The target is a histidine kinase from Cyanobacteriota.

Target sequence: MSTTVDNFTKKLHDNLEAVEDRVKSLRDSLQSVPKKTQEEIQSKLDEAKATLNSKKHEFDEYRAKLKTQFEEKESELKSDVEEWKSSRKVKKLEHRAEKAEDYATTAIALSIATIEEAEEATLTAIAARLDAETASKT

Starting minibinder: SPSAEELEREVDRAMVERFSGAVELIARVFGVDPEITREMLEELERSVETGEPLEAFLRALRRIFQ

All structures and mutation effects here come from computational prediction, not measurement.

## Step 1: R18V and L54M

Introducing R18V and L54M into the binder decreases its predicted affinity. In helix 1, R18 packs against target E117 and A118, whereas valine reaches T114 and E117 and has no positive charge to complement the glutamate. In helix 3, methionine keeps leucine's contacts with target V23, L26 and R27. Either mutation could be responsible, and the starting design remains the template.

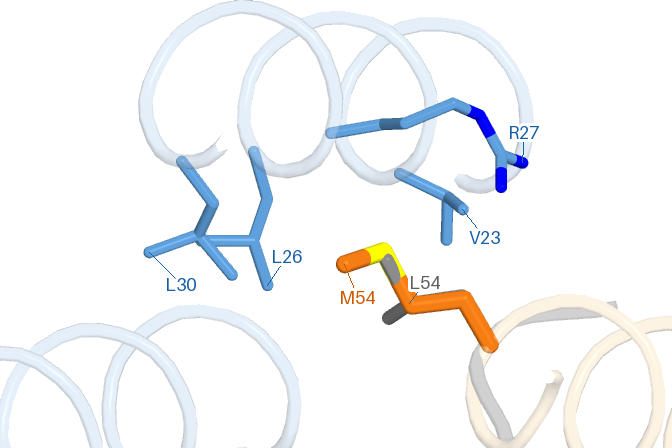
L54M beside target V23, L26, R27 and L30, with the old side chain gray, the new one orange and target residues blue. Each close-up shows one of several predicted models, with close polar atoms joined by dashes; the description keeps to bonds found in a majority of the models.

## Step 2: R18Q

With R18Q, the binder is predicted to bind far more weakly than the template. The model no longer places it reliably on the target. Glutamine is shorter and neutral, so arginine's reach or its charge near target E117 probably matters.

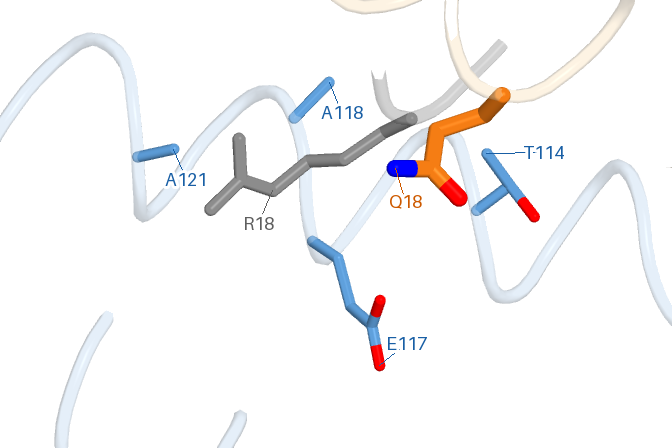
R18Q with target T114, E117, A118 and A121.

## Step 3: L7A and R28E

Against the target, L7A with R28E makes for a much worse predicted binder. Both sit in helix 1. Alanine keeps leucine's contact with target R129 but loses I126, while position 28 still touches target F70 despite its reversed charge. The lost hydrophobic contact is a plausible cause, though this step cannot separate the mutations.

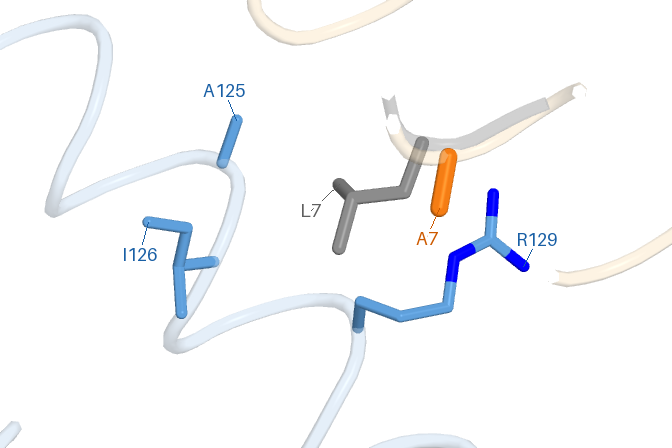
L7A with target A125, I126 and R129.

## Step 4: A4N and R62M

Against the template, A4N with R62M likely loses on binding by a wide margin. The docking becomes uncertain. A4 has no stable target contact, but R62 in helix 3 forms a salt bridge with target E20 that methionine cannot make. That makes R62M the likelier culprit, without clearing A4N.

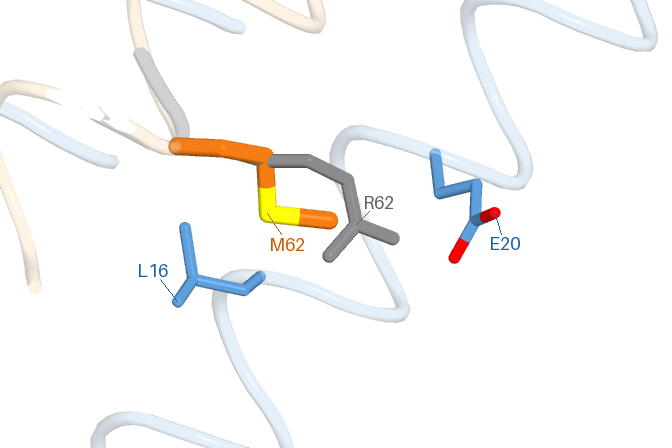
R62M with target L16 and E20.

## Step 5: L25F

Introducing L25F sharply decreases predicted affinity. In the template, this helix 1 leucine lies against target L66 and K67. Phenylalanine yields no dependable complex, suggesting that a rigid ring fits poorly here even though it is hydrophobic.

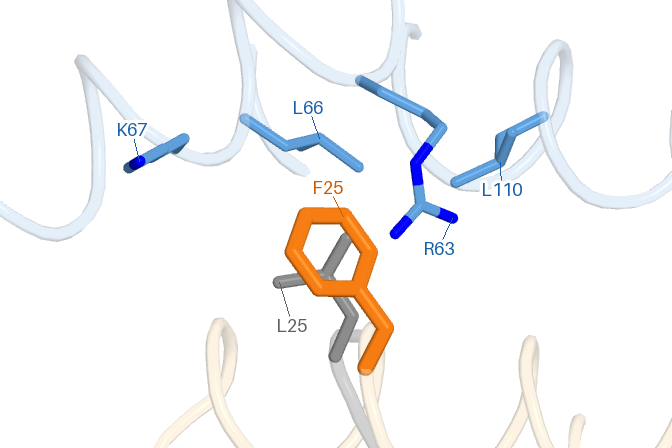
L25F with target R63, L66, K67 and L110.

## Step 6: L7A

Evaluated alone, L7A is predicted to bind far more weakly than the template. The model cannot settle on a binding mode, presumably because a methyl group cannot replace leucine against target I126 and R129. L7A could therefore account for step 3 without help from R28E.

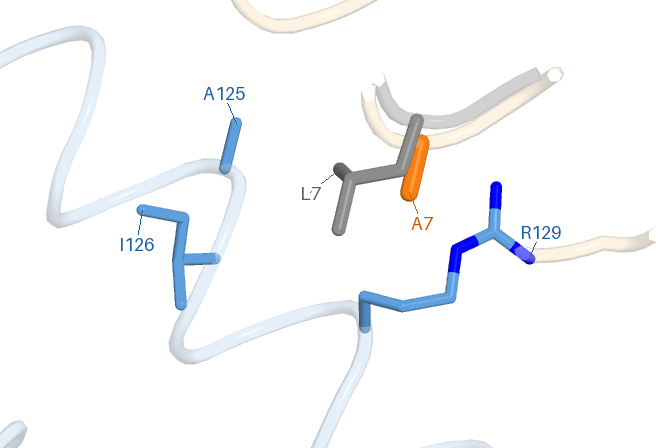
L7A with target A125, I126 and R129.

## Step 7: A22L

A22L makes for a much worse binder in the prediction. The helix 1 alanine rests against target T114, and with leucine there is no convincing docked structure. The helices may approach too closely for so large a side chain.

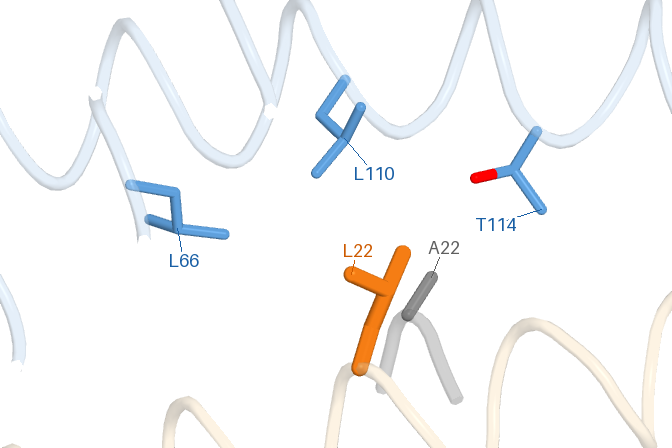
A22L with target L66, L110 and T114.

## Step 8: V29I

Against the template, V29I likely loses on binding. Both residues, near the end of helix 1, contact target L66, F70 and Y103 and make a backbone hydrogen bond to K73. The extra carbon may crowd the site, but the contacts do not explain the loss.

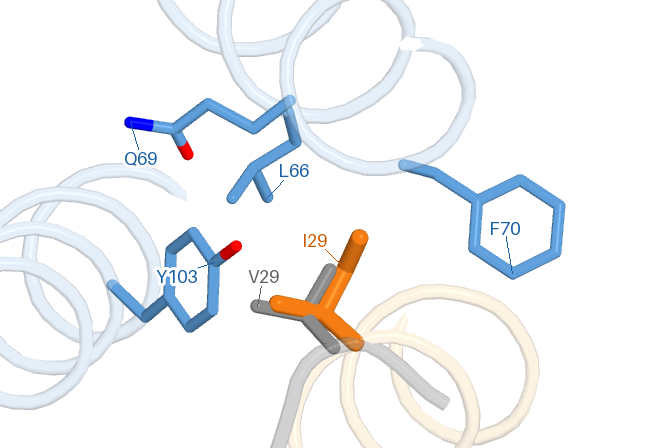
V29I with target L66, Q69, F70 and Y103.

## Step 9: A4G

Introducing A4G increases predicted affinity. Neither residue makes a lasting target contact. However, neighboring S3 gains a backbone hydrogen bond to target R129, while binder R18 loses contact with target A118. Glycine may let the start of helix 1 adjust toward R129. This design becomes the template.

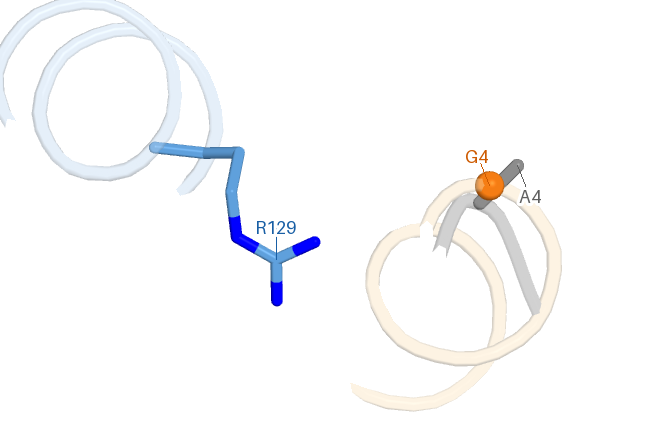
A4G with target R129.

## Step 10: R28Q

With R28Q, the binder is predicted to bind more strongly than the template. Glutamine lies against target F70 just as arginine does, so that contact does not explain the gain. Removing a positive charge near target K67 and K73 might help. The template now carries A4G and R28Q.

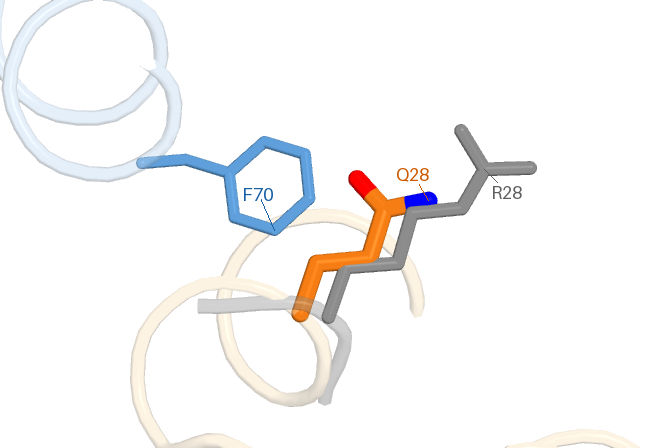
R28Q with target F70.

## Step 11: E10G

Against the target, E10G makes for a much worse predicted binder. In the template, E10 packs against target A125 and forms a salt bridge with R129. Glycine loses both, and binder M15 loses contact with target T122. The missing charge probably matters, and glycine within helix 1 may also destabilize it.

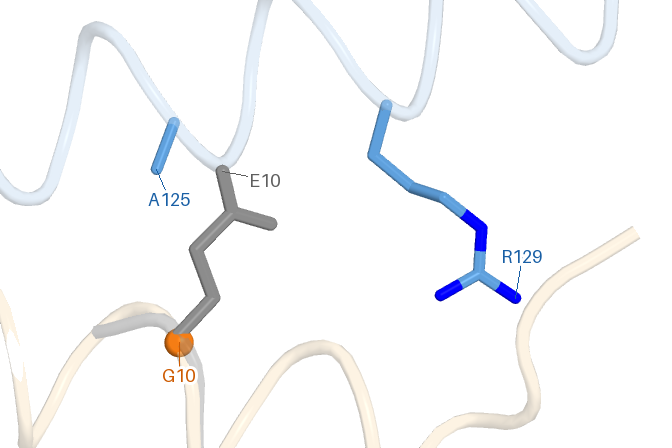
E10G with target A125 and R129.

## Step 12: L54N

Against the template, L54N likely loses heavily on binding. Leucine covers target V23, L26 and R27, whereas the asparagine variant cannot be placed with confidence. A short polar amide seems a poor match for this largely hydrophobic patch.

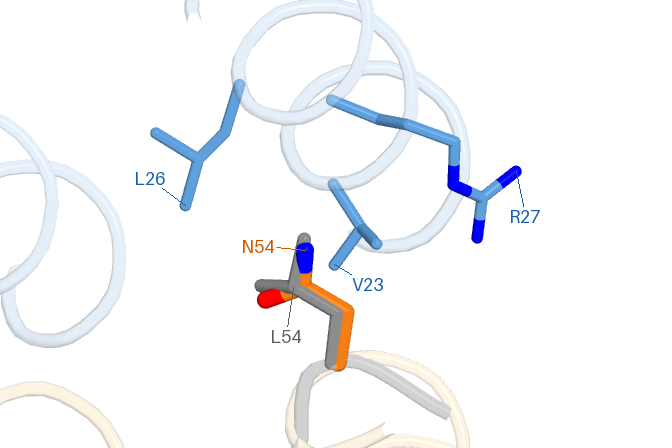
L54N with target V23, L26 and R27.

## Step 13: R62K

Introducing R62K leaves predicted affinity about unchanged. Lysine preserves the salt bridge to target E20 and also packs against it, while binder L58 loses contact with target V23. Either positive side chain appears to serve, and the template keeps arginine.

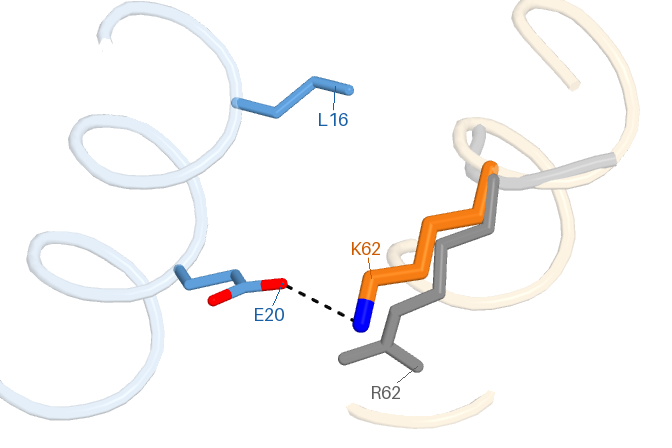
R62K with target L16 and E20.

## Step 14: L58I

The L58I binder is expected to bind more weakly than the template. Both isomers contact target E20 and V23 from helix 3, so the contacts offer no explanation. Isoleucine branches closer to the backbone, which may suit the helix or its packing less well.

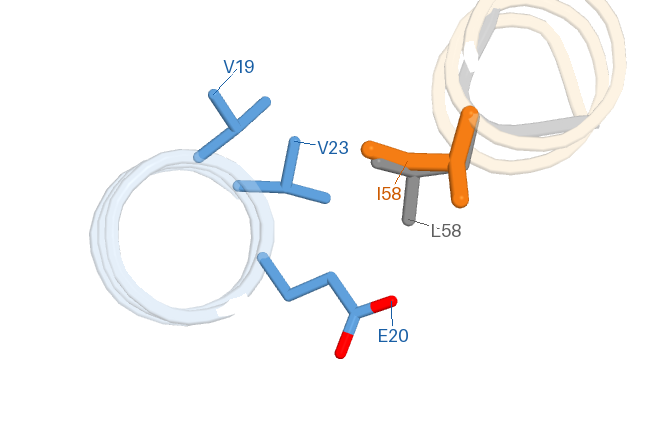
L58I with target V19, E20 and V23.

## Step 15: L7E

L7E makes for a much worse binder in the model. Glutamate still touches target R129, but loses I126 and brings a negative charge close to target E133. Binder E10 also loses contact with target A125. As with L7A, lost hydrophobic packing is the probable cost, here compounded by repulsion.

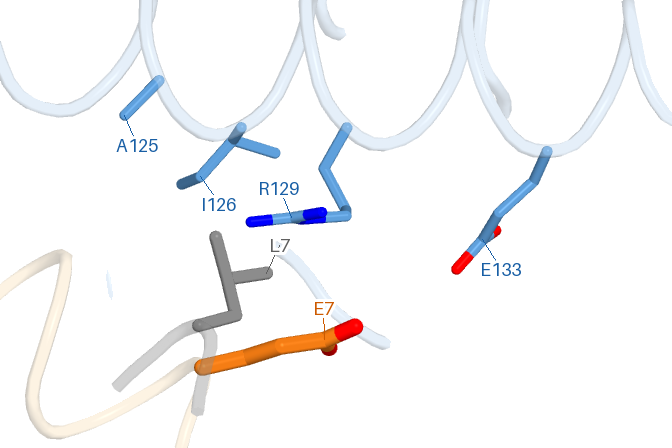
L7E with target A125, I126, R129 and E133.

## Step 16: E10D and A22T

Against the template, E10D with A22T likely wins on binding. Aspartate keeps the salt bridge to target R129 but gives up packing on A125. Threonine keeps alanine's contact with target T114, adds a hydrogen bond to it and reaches L110, which binder I26 stops touching. A small side chain with a hydroxyl seems well suited here, although neither mutation is tested alone. Both enter the template.

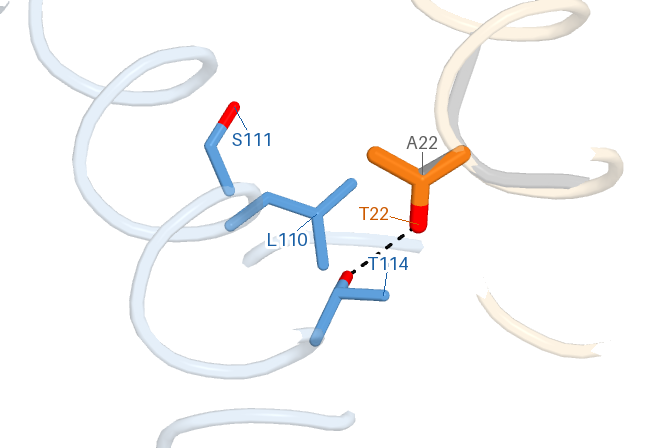
A22T with target L110, S111 and T114.

## Step 17: L25R and L58M

Introducing L25R and L58M greatly decreases predicted affinity. Arginine gives up leucine's packing on target L66 and K67 and only grazes R63 and L110, in surroundings that are already positive. Methionine retains the contacts of L58 with target V19, E20 and V23, while binder M15 loses target A118. L25R looks more damaging, but the effects are not separated.

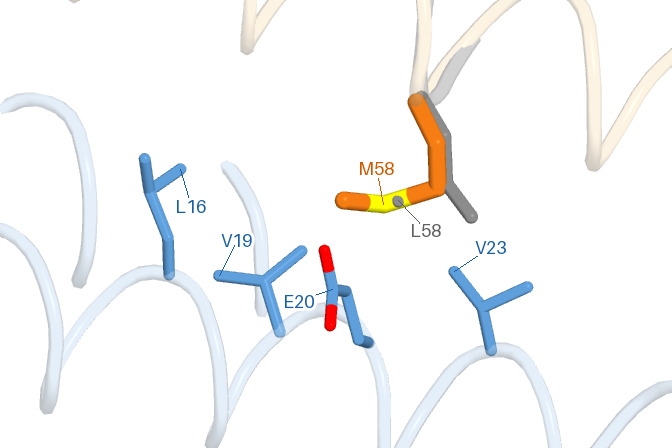
L58M with target L16, V19, E20 and V23.

## Step 18: L25F and L58H

With L25F and L58H, the binder is predicted to bind far more weakly than the template. No reliable complex emerges. Histidine puts a polar ring where leucine meets target V19, E20 and V23, but L25F alone has a similar effect in step 5, so the contribution of L58H is unknown.

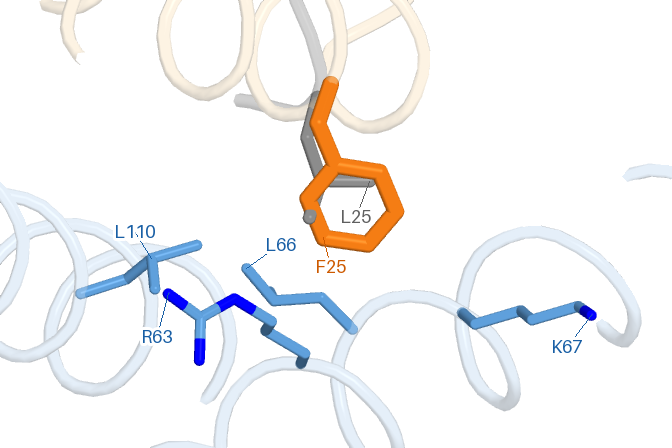
L25F with target R63, L66, K67 and L110.

## The final design

The best design is the template from step 16, carrying A4G, E10D, A22T and R28Q. It is predicted to bind far better than the starting design, and its interface is modelled with confidence.

Final sequence: SPSGEELERDVDRAMVERFSGTVELIAQVFGVDPEITREMLEELERSVETGEPLEAFLRALRRIFQ

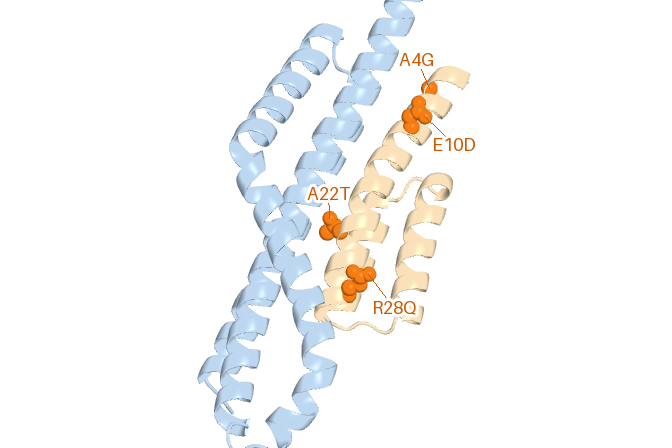
The final complex, with the target pale blue, the binder pale orange and side chains that differ from the start as orange spheres.

## What the target wants

The predictions favor closely fitted hydrophobic side chains on binder helices 1 and 3. They prefer leucine at 7 against target I126, at 25 against L66 and K67, at 54 against V23 and R27, and at 58 against V19, E20 and V23, with valine at 29 against L66. Binder V11, M15, F19, I26, F30, F57 and F65 supply further packing but are untested.

Around this core, the models favor complementary charges: an acid at binder position 10 for target R129, arginine at 18 beside E117, and arginine or lysine at 62 for E20. Binder E6 and E55 also form salt bridges, with target R129 and R27 respectively. Position 22 appears to need a small side chain, with threonine offering a hydrogen bond to target T114. Glycine is preferred to alanine at 4, and glutamine to arginine at 28.

The predictions argue against bulk at 22, an aromatic ring at 25, alanine or glutamate at 7, glycine at 10, glutamine at 18 and asparagine at 54. Even the conservative change to isoleucine at 29 or 58 lowers predicted binding, so shape appears to matter as well as hydrophobicity.